An antibody that covers exposed glutamates must make up for the water it strips from their charges, while also fitting any nonpolar surface beside them. That was the problem at this site on a bacterial Lrp/AsnC family transcriptional regulator, where acidic side chains sat among lysines, aromatic rings and the backbone of a loop.

The target sequence was: MAAKAYCLIKVKPGKAFHVFESLSKLEYVELVEAVTGPYDIIAYLKAPDFSTLGKFILENIHTLDGIAETLTCNVIEFGK

The starting antibody Fv was: VH: EVQLVESGGGLVQPGGSLRLSCAASGYTFTDYRIHWVRQAPGKGLEWIGGIRVEYGKTIFSPKFKGRFTISADTSKNTAYLQMNSLRAEDTAVYYCARSSSVTGLDYWGQGTLVTVSS VL: DIQMTQSPSSLSASVGDRVTITCRASSSIVYGLVHWYQQKPGKAPKLLIYSATSLQSGVPSRFSGSRSGTDFTLTISSLQPEDFATYYCQQSLTYYTFGQGTKVEIK

Structure prediction before any mutation:
Amino acid sequence: MAAKAYCLIKVKPGKAFHVFESLSKLEYVELVEAVTGPYDIIAYLKAPDFSTLGKFILENIHTLDGIAETLTCNVIEFGK
Amino acid sequence: EVQLVESGGGLVQPGGSLRLSCAASGYTFTDYRIHWVRQAPGKGLEWIGGIRVEYGKTIFSPKFKGRFTISADTSKNTAYLQMNSLRAEDTAVYYCARSSSVTGLDYWGQGTLVTVSS
Amino acid sequence: DIQMTQSPSSLSASVGDRVTITCRASSSIVYGLVHWYQQKPGKAPKLLIYSATSLQSGVPSRFSGSRSGTDFTLTISSLQPEDFATYYCQQSLTYYTFGQGTKVEIK
């Protein structure tokens, strides 16, 4: 079963489109949307396992120019 | 069995347009991505772009942005490549192939030949 | 963008030889998302190895993949007559990029 997470992202001023576009081309990013509220971008991530997902986030998301903060929420699969 | 079948190739004049189809069967179409890859005669493989079928989100190689579009119709389990303003250098065999976030391009169609010539 | 430099561009080998093909990624962040394909003339490519080291179902065990840093290697432990083909590597981390191909010919 693939590992799934939502990554909530705050961007630096003027960087929203750049971050959005950079995320949209990444293999483990299934969907990315610019949103209103306390965060600027929400990315839905899907990878083979949570170890792989964690490394991907560290190496490929946290290193993107224009990201100010991230919060990663792992998906919980109930009862299945 | 997973099967992808391209159609719509043929001879077209420079400046013309052509739409290729990729009919998918044997799996849940929305669980996978569809990509278009071409190969000019005697040349290597060139990725054009792909679509995340469930969300309708496309991504393109920077080389092809603007002239080519990709879409999918989930009611027909079919992806499309719309090619506009065709040039002689677009002459190639065009493949569709599917992928997931892990597996690479695990199933390919047989390819369809597009020839751009006056 | 990540480029894949594949070597050699061609090689000649005899049945039974051990064959090694290498791809180098232009960035260390490829993260093992490198796949290997075999293509015979007039046919679509066929996936051999995915995620650098995983053997695709139905592919003979003489094919293997490995990674050392940004270098990815496809190995055929004992070349068979049906293995004469062109081989491609491909990265899928950001955009998809193929190597230029390696043609394996009979000596």
């Amino acid at each position: 079963m693939a590992a799934k997470a939502y990554c909530l992202i705050k961007v630096k001023p003027g960087k929203a489109f750049h971050v959005f576009e950079s995320l949209s081309k990444l293999e483990y990013v299934e969907l990315v949307e610019a949103v209103t509220g306390p965060y600027d971008i929400i990315a839905y991530l899907k990878a083979p396992d949570f170890s792989t997902l964690g490394k991907f986030i560290l190496e490929n998301i946290h290193t993107l120019d224009g990201i100010a903060e991230t919060l990663t929420c792992n998906v919980i699969e109930f009862g299945k | 069995e997973v099967q992808l079948v391209e159609s719509g190739g043929g001879l077209v004049q420079p400046g013309g347009s052509l739409r290729l189809s990729c009919a998918a069967s044997g799996y849940t179409f929305t669980d996978y991505r569809i990509h278009w890859v071409r190969q000019a005669p005697g040349k290597g493989l060139e990725w054009i772009g792909g679509i995340r079928v469930e969300y309708g989100k496309t991504i393109f190689s920077p080389k092809f942005k603007g002239r080519f579009t990709i879409s999918a119709d989930t009611s027909k389990n079919t992806a499309y490549l719309q090619m506009n303003s065709l040039r002689a250098e677009d002459t190639a065999v065009y493949y569709c192939a599917r992928s997931s976030s892990v597996t690479g391009l695990d199933y390919w169609g047989q390819g369809t030949l597009v020839t751009v010539s006056s | 963008d990540i480029q894949m430099t594949q070597s050699p561009s061609s090689l000649s080998a005899s049945v039974g030889d051990r064959v090694t093909i290498t791809c180098r990624a232009s960035s260390s962040i490829v993260y093992g998302l490198v796949h290997w394909y075999q293509q015979k003339p007039g046919k679509a490519p066929k996936l051999l190895i995915y995620s650098a080291t995983s053997l695709q179902s139905g592919v003979p065990s003489r094919f293997s993949g490995s990674r050392s840093g940004t270098d990815f290697t496809l190995t055929i432990s004992s070349l068979q007559p049906e293995d004469f083909a062109t081989y491609y590597c491909q990265q899928s981390l950001t955009y998809y990029t193929f190597g230029q191909g390696t043609k394996v010919e009979i000596k």

All structures and outcomes here were computed by a predictive model, and none was measured in an assay. Residues were numbered sequentially along each chain, with antibody positions marked heavy or light. Each mutant was built on, and compared with, the best design so far, called the parent sequence.

The first mutant, heavy S101P with light L93P, was predicted to bind far worse. Heavy S101 in CDR-H3 had rested on target Y28, while light L93 in CDR-L3 had touched target F56 and N60 and shared a backbone hydrogen bond with E27. The mutant could not be placed reliably. Proline restricts the backbone and lacks an amide hydrogen, so either loop may have been distorted.

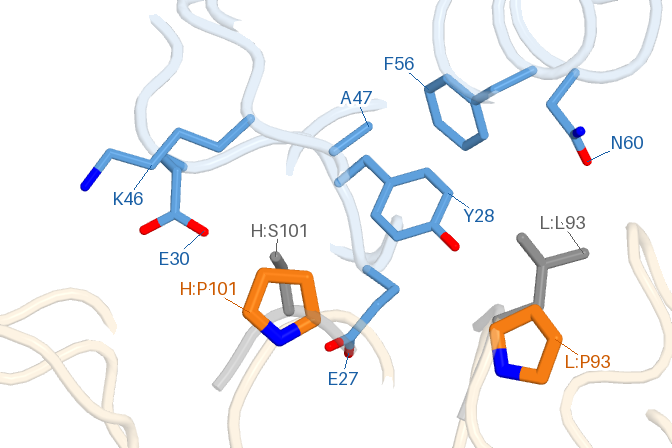
Heavy S101P and light L93P near target E27, Y28 and F56, with old side chains gray, new ones orange and target residues blue. Here and below, any dashes link polar atoms that lie close in one sampled model; the text follows the consensus of the predictions, so the two can differ.

Predicted affinity decreased sharply with heavy R33L and light L93V. Heavy R33 in CDR-H1 had formed salt bridges with target E27 and E30 and a hydrogen bond to the E27 backbone. A leucine side chain can do neither, a plausible cost, although no dependable structure emerged and the shortened light residue could also have mattered.

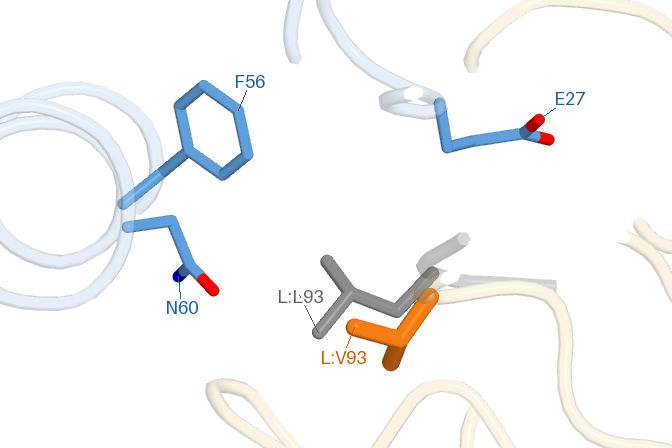
Light L93V overlaid on the parent pose, beside target E27, F56 and N60.

Heavy R52D with heavy S101D was expected to reduce affinity greatly. Heavy R52 in CDR-H2 had hydrogen-bonded to the backbone of target L26 and V29 and lain against E30. The new binding geometry was uncertain, but the added carboxylates may have been repelled by the target's glutamates.

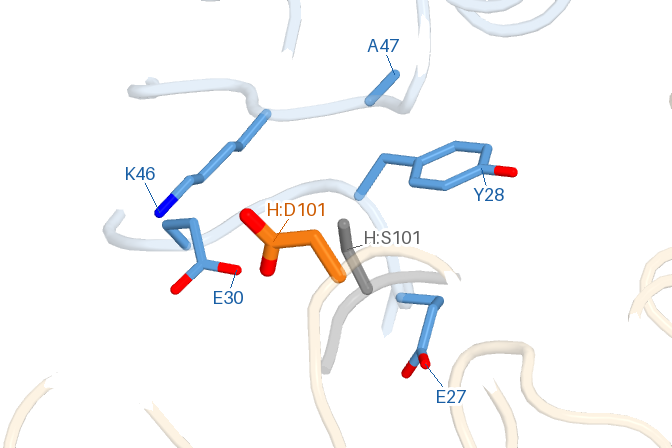
Heavy S101D overlaid on the parent pose, near target E27, Y28 and E30.

Heavy S101N with light S92Y gave a much poorer predicted binder. The heavy serine had contacted target Y28, and the light serine had only grazed target E27. Larger residues might have crowded the interface, but the model offered no trustworthy arrangement to show this.

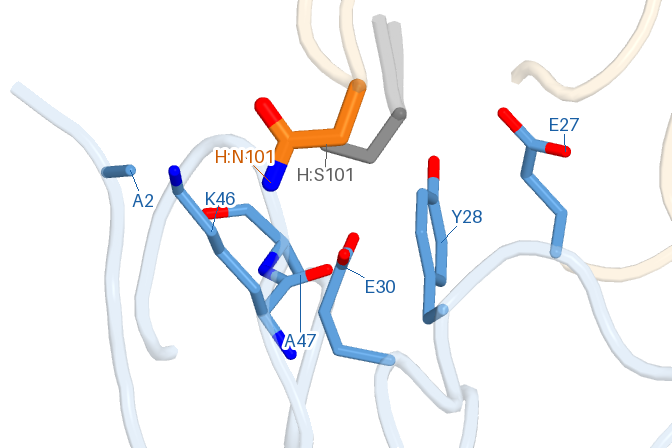
Heavy S101N among target Y28, K46 and A47.

With heavy S101V and V102F, predicted affinity increased greatly. Heavy V101 kept the serine's contact with target Y28 and added K46, A47 and P48. Heavy F102 reached target M1 and A2 as well as P48, which its predecessor had touched. Together they probably buried more nonpolar surface, and both entered the parent sequence.

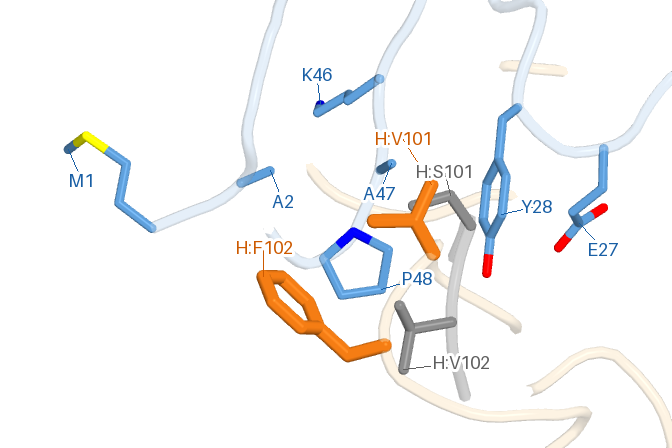
Heavy S101V and V102F with target M1, A2, Y28 and P48.

Light S92I and Y96R were predicted to destabilize the complex severely. Light I92 made fuller contact with target E27, and light R96 replaced the tyrosine's hydrogen bond and packing there with a salt bridge. These contacts did not readily explain the loss, though another arginine near heavy R33 might have concentrated too much positive charge.

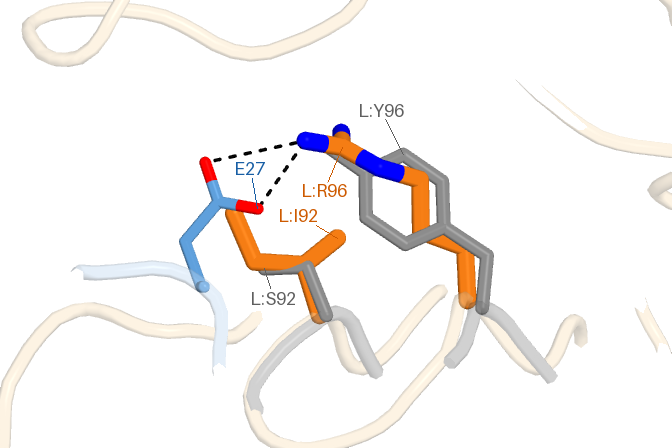
Light S92I and Y96R around target E27.

The mutant carrying heavy R33Y and light Y96F was predicted to bind much worse. Both original side chains had made polar contacts with target E27. No reliable pose was found, but removing the arginine's charge and the light tyrosine's hydroxyl plausibly left that glutamate short of partners.

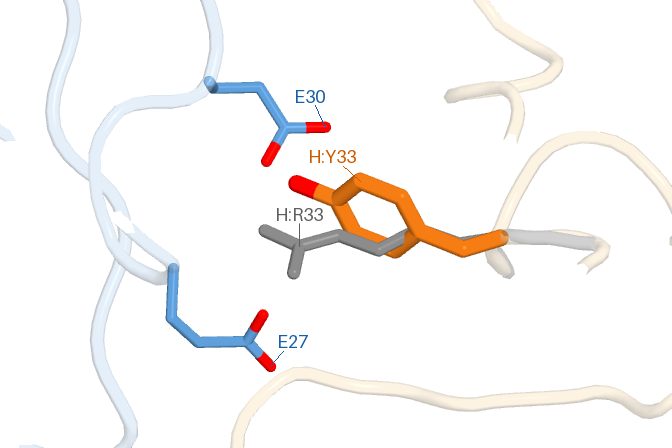
Heavy R33Y superimposed on the parent pose, with target E27 and E30.

Light S92D with Y96D brought a large decrease in predicted affinity. Both positions had bordered target E27, with light Y96 donating a hydrogen bond. Aspartates there would be expected to repel it, although the mutant's placement remained unresolved.

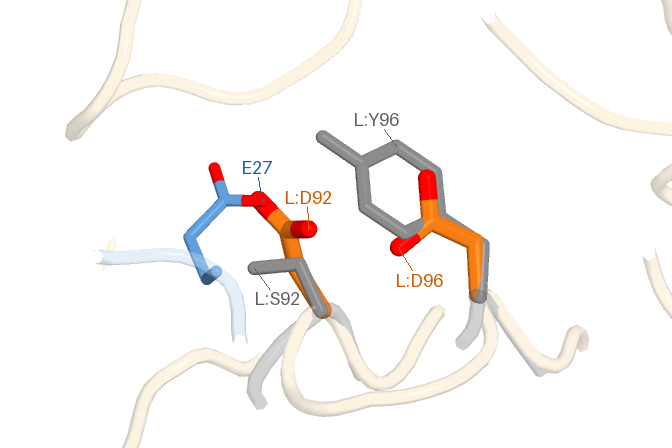
Light S92D and Y96D superimposed on the parent pose at target E27.

Light L93F with Y95V left predicted affinity about the same. Like the leucine, light F93 touched target L26, F56 and N60 and bonded to the E27 backbone. Light V95 retained the packing and backbone hydrogen bond with target K25. Bonds between backbones can survive a change of side chain, which may explain the tolerance. The parent sequence was kept.

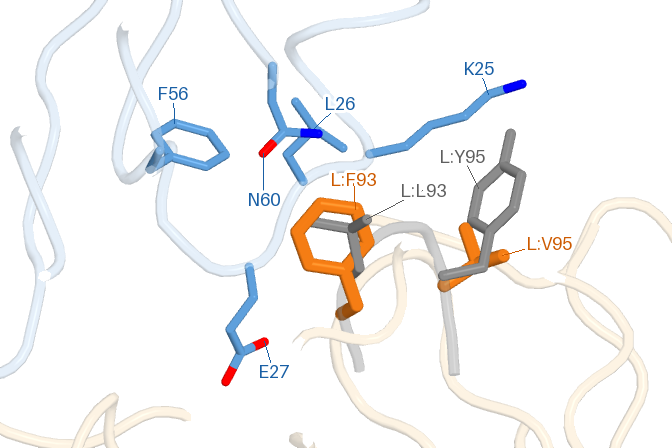
Light L93F and Y95V with target K25, E27, F56 and N60.

Heavy V101S with light L93I was a poorer predicted binder. The restored serine hydrogen-bonded to target E30 but gave up the valine's packing from Y28 to the K46–P48 stretch. Light I93 kept its backbone bond, yet touched target Y28 in place of L26, F56 and N60. Neighbors shifted too, with heavy R33 losing its bond to the target E27 backbone. The new contacts apparently did not repay these losses.

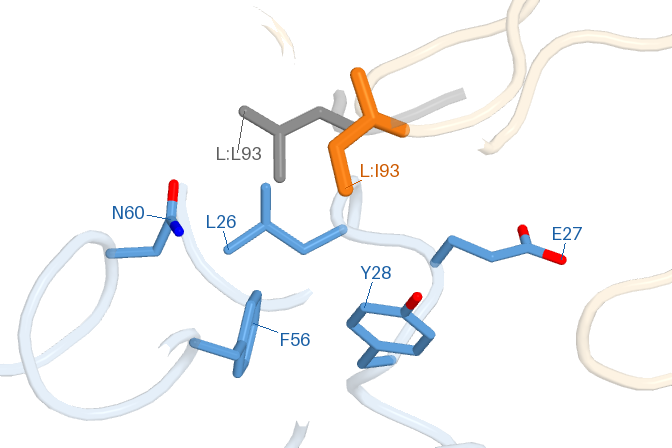
Light L93I near target L26, Y28, F56 and N60.

Heavy Y55F and I59L, both in CDR-H2, were expected to enhance affinity. Without its hydroxyl, the heavy 55 ring stayed on target L31 and Y44 but left E30, while heavy L59 still met target K25. Elsewhere, heavy R33 gained packing against target E27, light V30 reached target N60, and light Y31 hydrogen-bonded to the target S51 backbone. A subtle resettling of the interface may have helped, and both substitutions were carried forward.

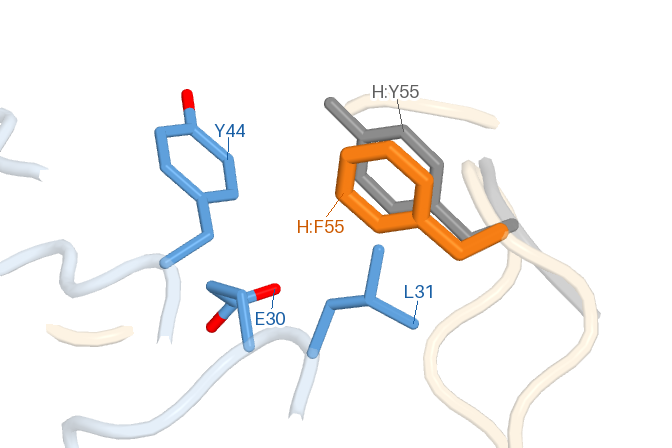
Heavy Y55F beside target E30, L31 and Y44.

Heavy E54S with light S92V was predicted to bind about as well as the new parent sequence. Heavy position 54 lost a marginal contact with target K46, while light V92 settled against target E27. Other contacts disappeared, including a salt bridge from light D1 to target K25, so gains and losses may have balanced. This pair was not adopted.

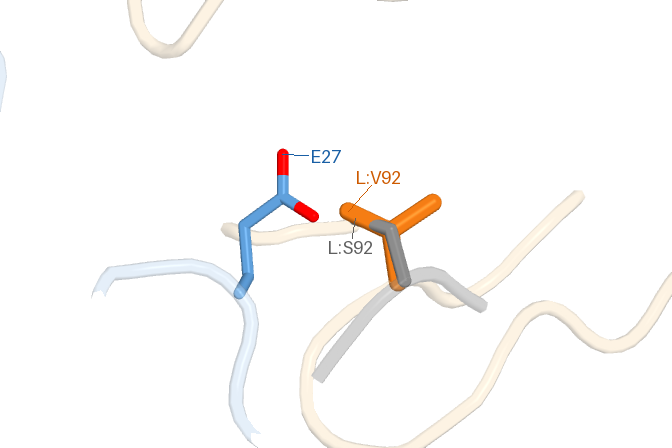
Light S92V next to target E27.

Predicted affinity also held steady with light Y95F and Y96N, and the parent sequence stood. Light F95 preserved the interactions with target K25, whereas light N96 had no persistent contact with the target. The hydrogen bond from light Y96 to target E27 therefore seemed dispensable in this setting.

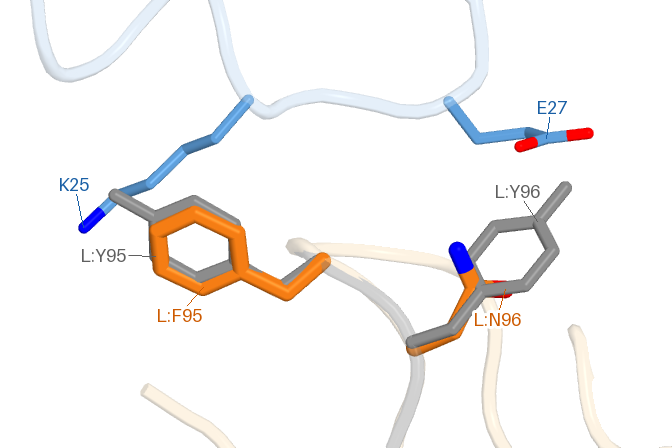
Light Y95F and Y96N with target K25 and E27.

Heavy R52P with L59V was predicted to destabilize the complex greatly. Heavy R52 had been bonding to the backbone of target L26, E27 and V29, and heavy L59 had leaned on target K25. Proline cannot donate those bonds and may have bent CDR-H2, though no credible pose was available to confirm it.

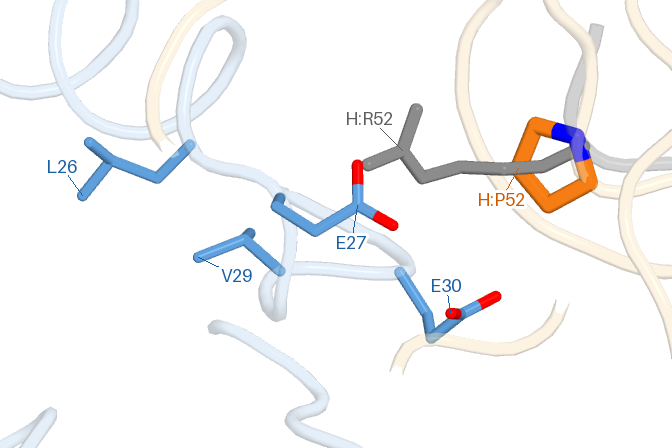
Heavy R52P with target L26, E27, V29 and E30.

Heavy V101S and F102V, which restored the starting CDR-H3, were expected to reduce affinity. The serine touched target Y28 and hydrogen-bonded to the K46 backbone but lost A47 and P48, while heavy V102 no longer reached target A2. Once more, a new hydrogen bond seemed a poor exchange for broad packing.

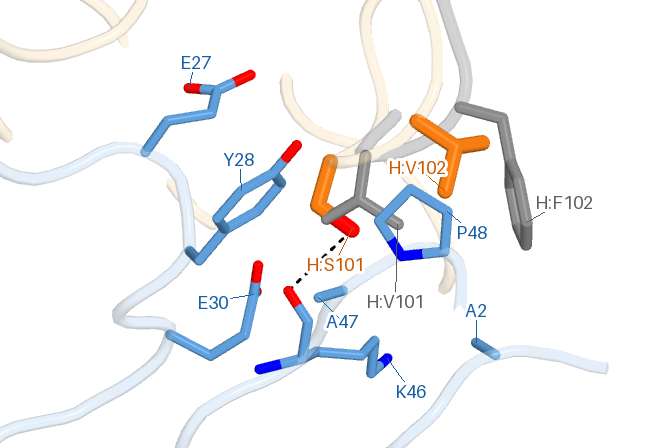
Heavy V101S and F102V near target A2, Y28, K46 and P48.

Heavy V101E with light S92R was predicted to bind worse. The glutamate kept the valine's contacts and added target A2, and the arginine formed a salt bridge with target E27. However, backbone hydrogen bonds to target S51 and K25 were lost, and burying new charges may have cost more than their contacts returned.

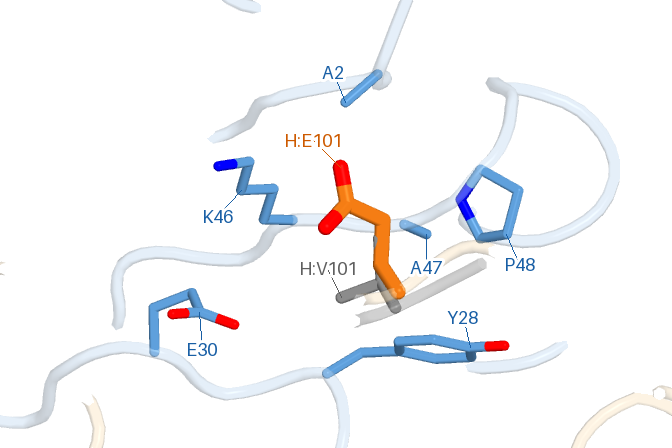
Heavy V101E among target A2, Y28, K46 and P48.

Light Y31S with S92V made a better predicted binder. Light Y31 in CDR-L1 had bonded to the target S51 backbone and lain against T52 and K55, whereas the serine merely brushed target E59 and N60. Light V92 again packed against target E27. Its earlier appearance in a neutral pair hinted that light Y31S mattered, but neither was tested alone, and the contacts did not explain the gain. Both joined the parent sequence.

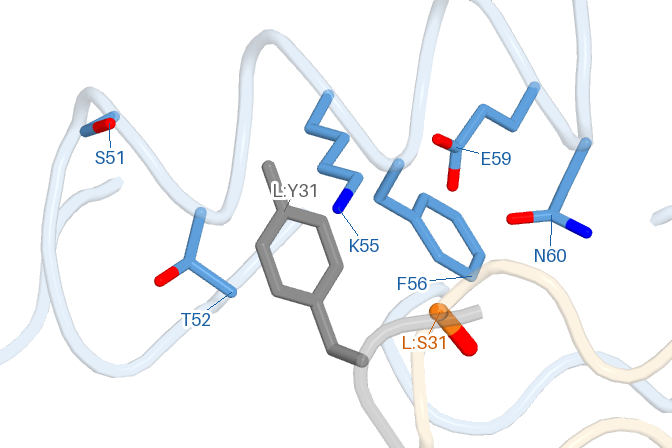
Light Y31S with target S51, T52, K55, E59 and N60.

Light V30S with Y95V made no appreciable difference to predicted affinity. Light S30 lost the valine's contact with target E59, while light V95 maintained the packing and backbone bond at target K25. Neither substitution was retained.

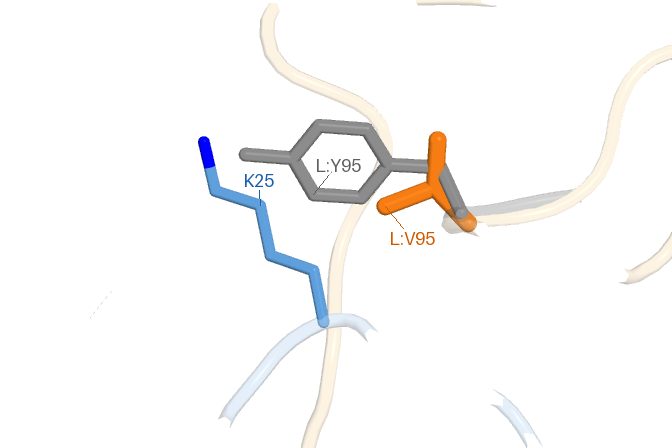
Light Y95V beside target K25.

The best design overall carried heavy Y55F, I59L, S101V and V102F with light Y31S and S92V. It was predicted to bind far better than the starting antibody, through a confidently modelled interface.

Its sequence was: VH: EVQLVESGGGLVQPGGSLRLSCAASGYTFTDYRIHWVRQAPGKGLEWIGGIRVEFGKTLFSPKFKGRFTISADTSKNTAYLQMNSLRAEDTAVYYCARSSVFTGLDYWGQGTLVTVSS VL: DIQMTQSPSSLSASVGDRVTITCRASSSIVSGLVHWYQQKPGKAPKLLIYSATSLQSGVPSRFSGSRSGTDFTLTISSLQPEDFATYYCQQVLTYYTFGQGTKVEIK

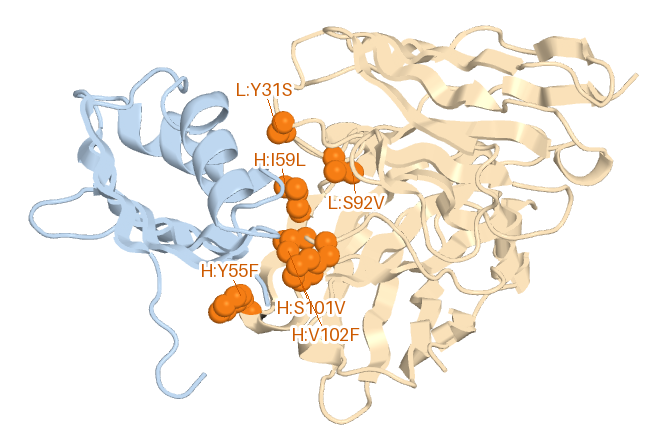
The final complex, with the target pale blue, the antibody pale orange and the substituted side chains as orange spheres.

The predictions favored a polar core flanked by nonpolar packing, although substitutions always came in pairs and individual roles remained inferences. At the core, arginines at heavy 33 and 52 paired with target E27 and E30 and the nearby backbone. Beside them, valine at heavy 101 and phenylalanine at heavy 102 covered target Y28, K46 to P48 and the N-terminus, while phenylalanine at heavy 55 and leucine at heavy 59 met target Y44 and K25. Light 93 and 95 supplied backbone hydrogen bonds and accepted more than one hydrophobic side chain, and a small serine at light 31 was favored together with valine at light 92. The predictions argued against replacing either core arginine, putting proline in the contact loops, returning heavy 101 to a polar residue, or adding charge of either sign at light 92 and 96, even where it created a salt bridge.